Client: The target is small ribosomal subunit protein eS10B, from saccharomyceta: MLMPKQERNKIHQYLFQEGVVVAKKDFNQAKHEEIDTKNLYVIKALQSLTSKGYVKTQFSWQYYYYTLTEEGVEYLREYLNLPEHIVPGTYIQERNPSQRPQRRY

The starting design is a 74-residue minibinder: HSIPEILYNAREMLIGMQIQLPLDKMMALEQLRNGELSEGQYRRLVRKMERAHRIQVRELFEETARELEEALNQ

Folding the sequences together gives this model.
Amino acid sequence: MLMPKQERNKIHQYLFQEGVVVAKKDFNQAKHEEIDTKNLYVIKALQSLTSKGYVKTQFSWQYYYYTLTEEGVEYLREYLNLPEHIVPGTYIQERNPSQRPQRRY
Amino acid sequence: HSIPEILYNAREMLIGMQIQLPLDKMMALEQLRNGELSEGQYRRLVRKMERAHRIQVRELFEETARELEEALNQ
């Protein structure tokens, strides 16, 4: 399937940042729920990455769950022409105990 | 399909969805323990599993309602 480069880049960029993609197995669903592109493009792009060992796929109750492997991180960094210091969003801690505010309400 | 059959099938699907979510979460936890997922990936995966579950349940109720309306108009 021929996919516009811009759409493939959206998918790869989202996957690098999020580390996880979920897509409903519904070929009639026009748009993906979280990525601004066709659902079919997401499924096909992730299927290709899975066959190359860059993604692991799990299927449950009509949903594909895709998780980026460590090899996939390096592949996508290179694909997206990102500097080595750029890391996935999953590497950023959302909670730091020393910075946790106290709540009294 | 008859109304009792519609309700029976909907109930069976709902039970299946409710059983499957904890199993999927257990698998994700094992992947975290084995180093296959980072902590960030694990949290995001579980949140997406829970969201997908809520959507599936809502869609089941909406489809069941449509089937019941069709059966009542027969």

How does it sit on the target?

Consultant: Its second helix lies across the target strands bearing V20, V22, Y63 and Y65, with salt bridges around the edges. Its first helix reaches target Q58, S60 and W61. All structures and outcomes here come from computational prediction, with nothing measured at the bench. Each mutant is built on and compared with the current lead, the best binder design so far.

Client: Binder M49, in the second helix, rests against target Y65. What does M49→W do?

Consultant: Predicted affinity falls sharply. No reliable binding arrangement emerges, so the cause is uncertain, but the rigid indole may be too bulky beside Y65.

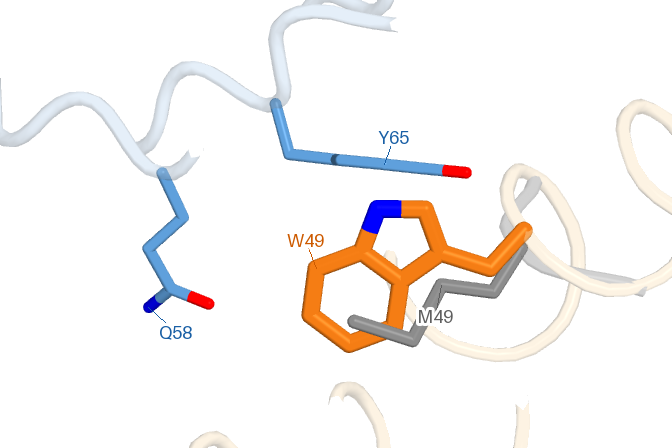
M49→W overlaid on the lead's pose near target Q58 and Y65, with the old side chain gray, the new one orange and target residues blue. These views use one predicted model apiece and draw its polar contacts as dashes; some don't hold up in repeat predictions, and the text doesn't count them.

Client: And M49→Q, at that same contact with target Y65?

Consultant: This is expected to be a much weaker binder. Glutamine still touches Y65, but the binder shifts position. In this sequence, the loss may owe more to that shift than to the local contact.

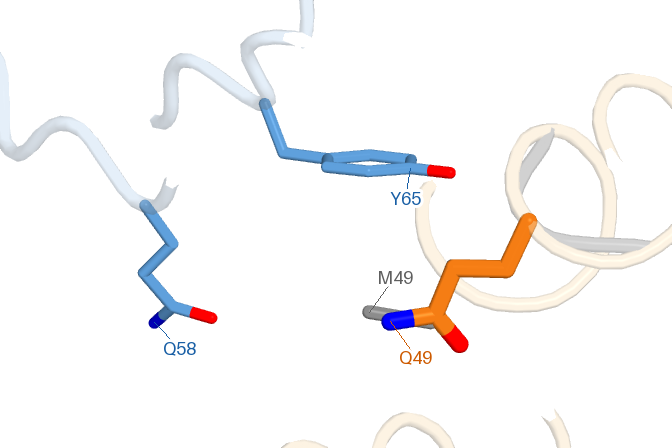
M49→Q beside target Q58 and Y65.

Client: Binder R44 forms a salt bridge with target E18, leans on T90 and hydrogen-bonds to the backbone of Q17, E18 and G89. Binder R47 has no steady partner. What about R44→E + R47→K?

Consultant: The pair is expected to reduce affinity greatly, and the binder cannot be placed with confidence. Repulsion between the new glutamate and target E18 is plausible, though the two mutations aren't separated.

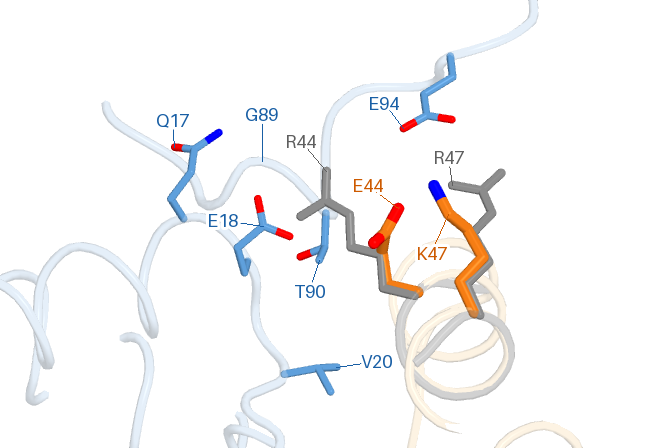
R44→E + R47→K overlaid on the lead's pose near target Q17, E18, G89 and T90.

Client: Binder S38, in the connecting loop, grazes target T90, while binder L45 sits on target V20 and Y65. How does S38→R + L45→D fare?

Consultant: Predicted affinity drops steeply, leaving no dependable pose. Burying aspartate against a hydrophobic patch would probably be costly, although the arginine may contribute.

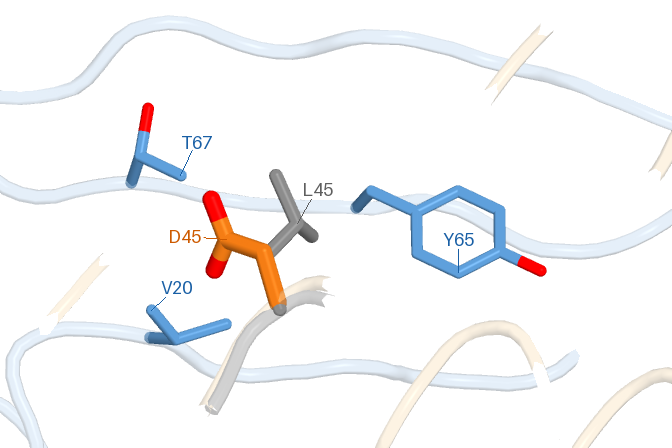
L45→D overlaid on the lead's pose near target V20, Y65 and T67.

Client: Farther along the second helix, E59 pairs with target K24. What happens with E59→Y?

Consultant: It is expected to be a far weaker binder, with no trustworthy placement. Tyrosine lacks the negative charge, which suggests that this salt bridge matters despite lying at the edge.

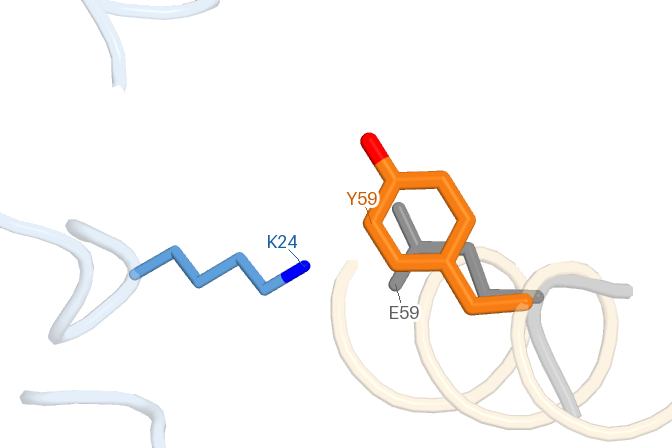
E59→Y overlaid on the lead's pose beside target K24.

Client: Binder I55 brushes target E33 and Y63. Binder Q56 lies against Y63 and hydrogen-bonds to the backbone of target W61. What about I55→V + Q56→I?

Consultant: Predicted affinity falls a long way, and the pose is uncertain. Isoleucine's side chain cannot hydrogen-bond, and two adjacent beta-branched residues may suit the helix poorly. Either mutation could be responsible.

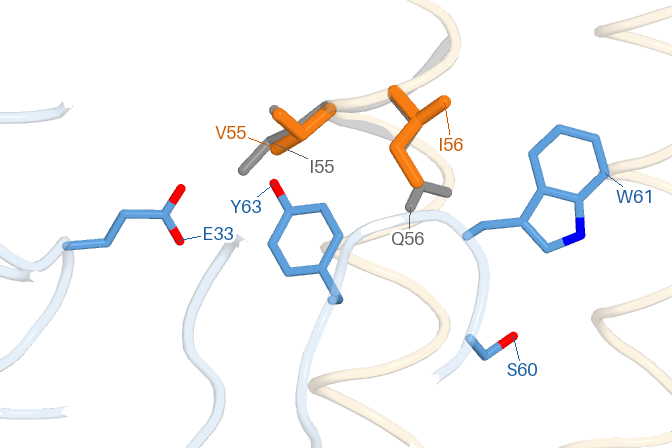
I55→V + Q56→I overlaid on the lead's pose near target E33, W61 and Y63.

Client: Binder R43 has no steady contact. Binder K48 lies over target V20 and V22, hydrogen-bonds to Y14 and forms a salt bridge with E34. What does R43→N + K48→H give?

Consultant: Predicted affinity rises greatly, and this becomes the current lead. N43 stays free, H48 keeps only the packing on target V22, and binder S38 gains a hydrogen bond to the backbone of target T90. A shorter, largely neutral residue may be cheaper to bury beside valine than lysine is, though this pair alone cannot assign credit.

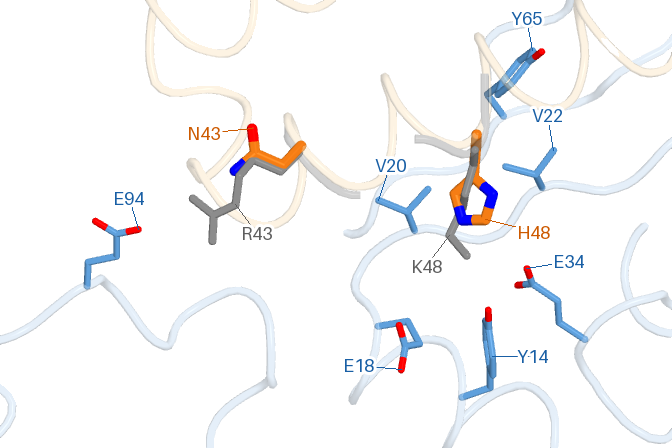
R43→N + K48→H with target Y14, V20, V22 and E34.

Client: What if N43→R restores the arginine at that noncontacting binder position?

Consultant: Predicted affinity is about the same, and arginine again finds no steady partner. That points to K48→H as the source of the gain. The current lead keeps N43.

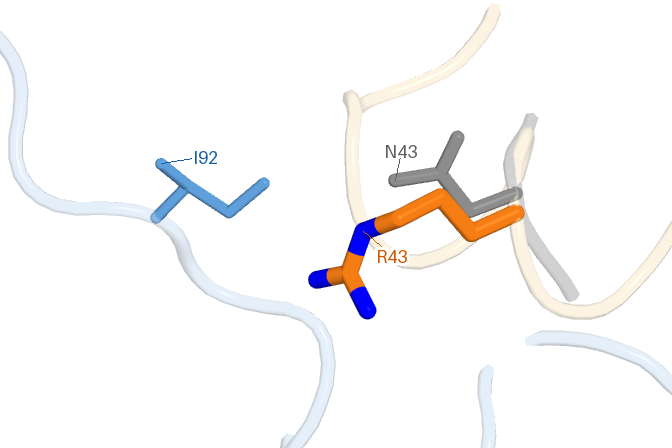
N43→R near target I92.

Client: Binder Q41, early in the second helix, hydrogen-bonds to the backbone of target G19 and L68 and nestles against G19, V20 and T90. How about Q41→H?

Consultant: It is expected to reduce affinity severely. Histidine keeps the bond to target L68 and adds one to T90, but loses the G19 bond and V20 packing. Binder S38 also loses its bond to T90. Glutamine's amide seems better shaped to bridge the two backbone sites.

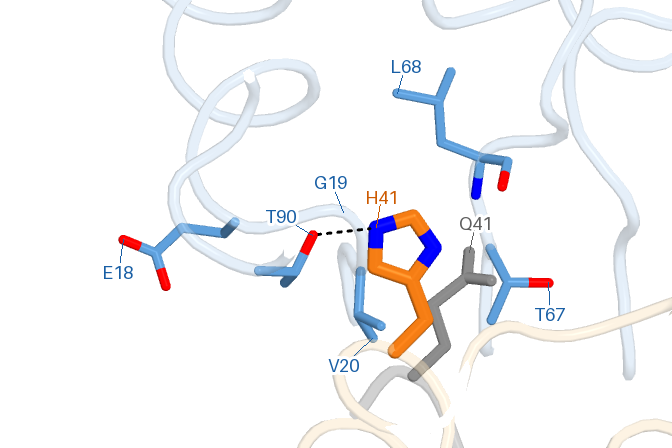
Q41→H among target G19, V20, L68 and T90.

Client: Binder Q56 touches target W61 and Y63 and bonds to the W61 backbone. What does Q56→N do?

Consultant: It is expected to enhance affinity, and it joins the current lead. Asparagine keeps the backbone bond and Y63 contact but gives up packing against W61, while binder R44 loses its bond to the backbone of target E18. The contacts don't explain the gain; perhaps a shorter amide sacrifices less freedom to make the same bond.

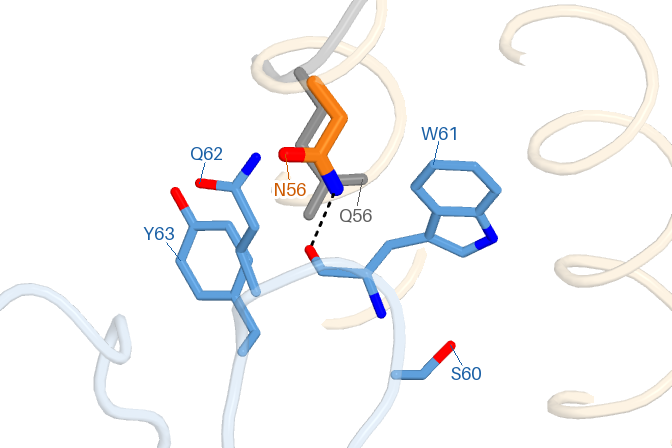
Q56→N beside target W61 and Y63.

Client: In the first helix, M27 only skims target Q58. And M27→V?

Consultant: Predicted affinity hardly moves. Valine skims Q58 too, so this position probably contributes little. M27 stays.

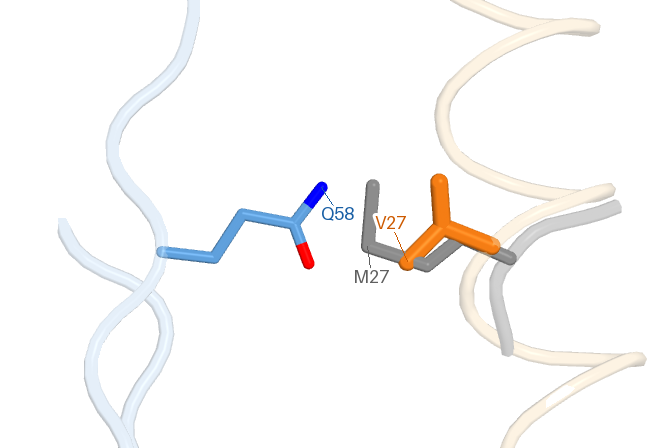
M27→V beside target Q58.

Client: On that helix, G16 lightly touches target W61 and Q20 rests against it. What about G16→F + Q20→W?

Consultant: This is expected to be a weaker binder. Both rings meet W61, but binder D24 loses a hydrogen bond that it makes to target Q58 in the current lead. The combined bulk may nudge the helix out of its preferred position.

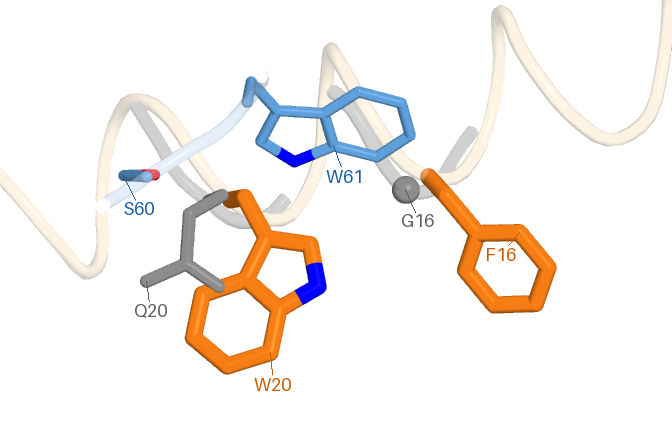
G16→F + Q20→W near target S60 and W61.

Client: The binder's loop residue E36 forms a salt bridge with target K56. What follows from E36→A?

Consultant: Predicted affinity is essentially unchanged, although the bridge disappears. Its attraction may only just repay the cost of taking water from the charges. The current lead retains E36.

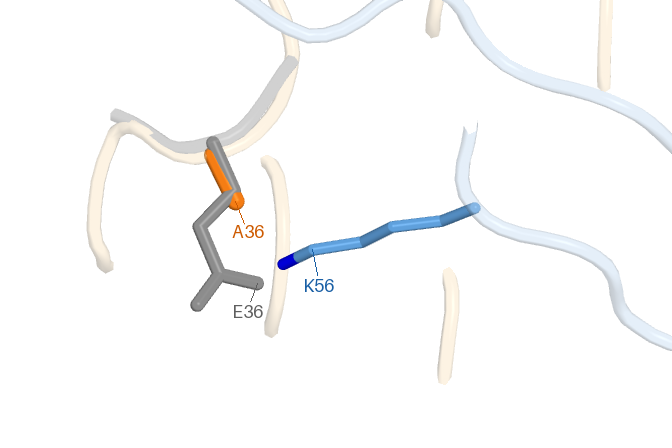
E36→A beside target K56.

Client: Binder D24 hydrogen-bonds to target Q58 and S60, and binder Q41 still bridges the backbone of target G19 and L68. How does D24→T + Q41→R do?

Consultant: Predicted affinity falls heavily. Threonine holds only target S60. Arginine keeps the L68 bond and reaches target T90 and Y91, but loses the G19 bond, and binder R44 comes off T90. Each mutation breaks a two-point attachment, so both may contribute.

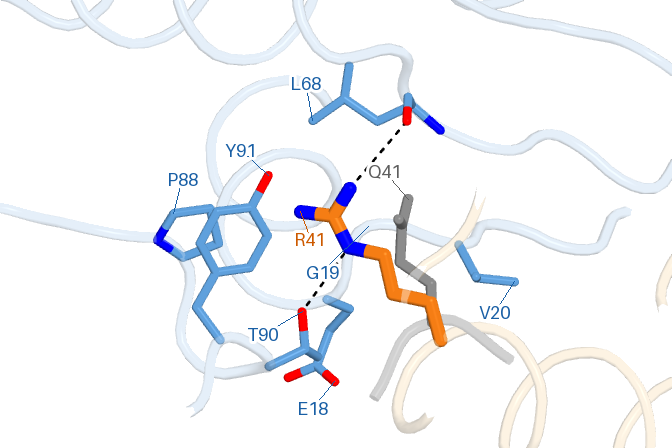
Q41→R among target G19, L68, T90 and Y91.

Client: A52, in the second helix, sits against target Y63. What about A52→Y?

Consultant: Expected affinity stays level, so A52 remains. Tyrosine keeps that contact, reaches target V22 and hydrogen-bonds to E33, while binder R51 gains a salt bridge with target E34. There seems to be room for a ring, but extra contacts need not bring a net benefit.

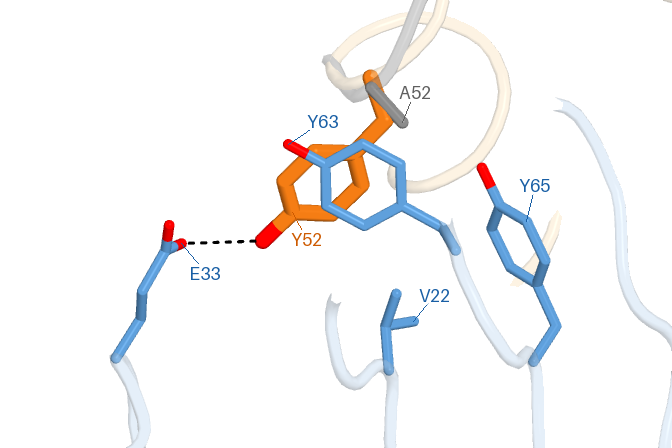
A52→Y with target V22, E33 and Y63.

Client: Binder M49 still lies against target Y65. What does M49→Q do in the current lead?

Consultant: This time predicted affinity holds steady, and M49 is kept. Glutamine maintains the Y65 contact, binder R44 gains packing on target V20, and binder L45 loses it on target T67. The mutations adopted since the start may stabilize the pose enough to tolerate a change that is costly without them.

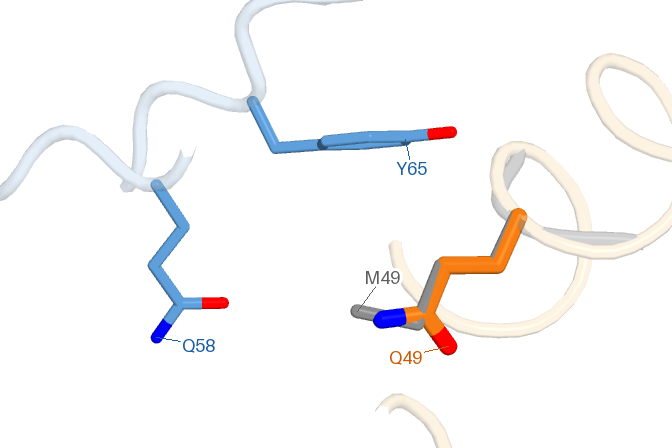
M49→Q near target Q58 and Y65.

Client: Binder G40 shares a backbone-to-backbone hydrogen bond with target T90, next to binder Q41 and its bonds to target G19 and L68. What about G40→P + Q41→K?

Consultant: The pair is expected to reduce affinity. Proline, which has no backbone NH, merely rests on T90. Lysine keeps the L68 bond and pairs with target E70, but loses the G19 bond. Binder R44 gains contacts with target E18 and V20, while binder L45 leaves V20. The two lost hydrogen bonds may outweigh the additions.

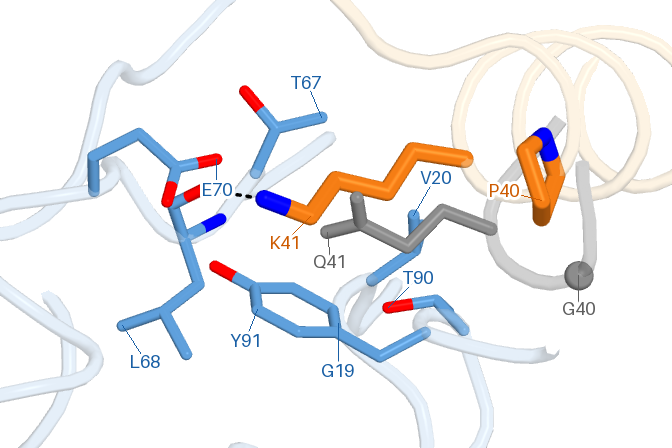
G40→P + Q41→K among target G19, L68, E70 and T90.

Client: Binder H48 rests on target V22. How does H48→Q compare?

Consultant: It is expected to bind about equally well, so H48 stays. Glutamine touches V22 and hydrogen-bonds to target E34, while binder R44 trades target T90 for Y14, V20 and E34. This fits a preference for a neutral side chain over lysine, with no special need for a ring.

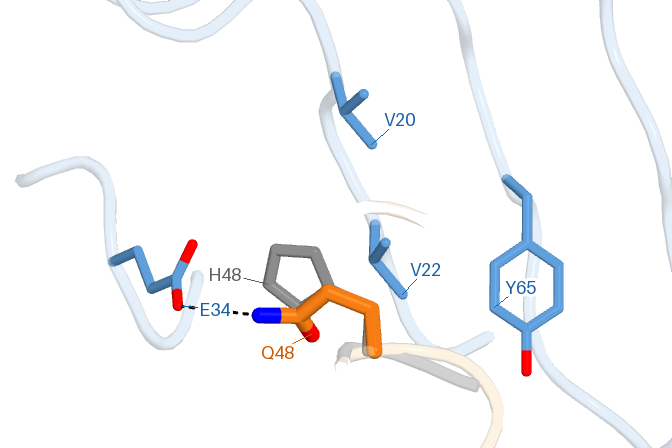
H48→Q with target V20, V22 and E34.

Client: Binder D24 bonds to target Q58 and S60, and binder I55 just brushes target Y63. What does D24→P + I55→G do?

Consultant: It is expected to be a much weaker binder. Proline makes neither hydrogen bond, glycine has no steady contact, and binder R51 switches from target E33 to E34. Both new residues tend to destabilize helices, which may compound the lost bonds.

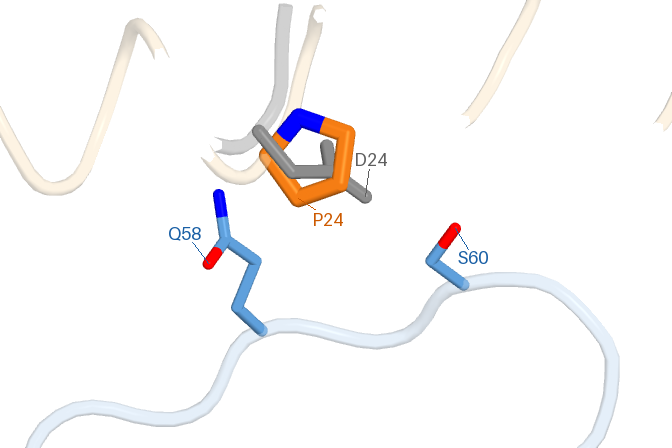
D24→P beside target Q58 and S60.

Client: Which design comes out best overall?

Consultant: The one carrying R43→N + K48→H + Q56→N, which has a confidently modelled interface and is expected to be a far stronger binder than the start: HSIPEILYNAREMLIGMQIQLPLDKMMALEQLRNGELSEGQYNRLVRHMERAHRINVRELFEETARELEEALNQ

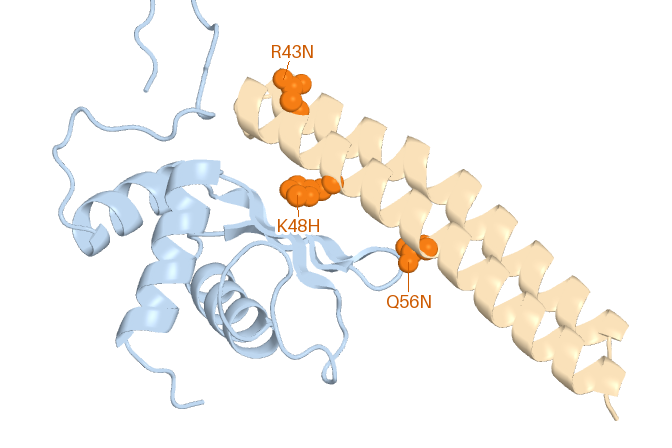
The whole final complex, with the target pale blue, the binder pale orange and side chains that differ from the start as orange spheres.

Client: So what does this target want from a binder?

Consultant: The predictions favor a helix laid across its strands, with glutamine at binder position 41 bridging the backbone of target G19 and L68, and glutamate at 59 facing target K24. They prefer histidine or glutamine to lysine at 48, over target V22, and a short amide at 56 for the backbone of target W61. At 49, methionine is the safer partner for target Y65, since glutamine's effect depends on the surrounding sequence.

Less directly, because the evidence comes from paired mutations, they favor arginine at 44 by target E18, a hydrophobic residue at 45 on target V20 and Y65, and aspartate at 24 for target Q58 and S60. Binder positions 27, 36, 43 and 52 tolerate the substitutions tried. The predictions argue against tryptophan at 49, large aromatics together at 16 and 20, and probably acids at 44 or 45 and new prolines or glycines in the contacting helices.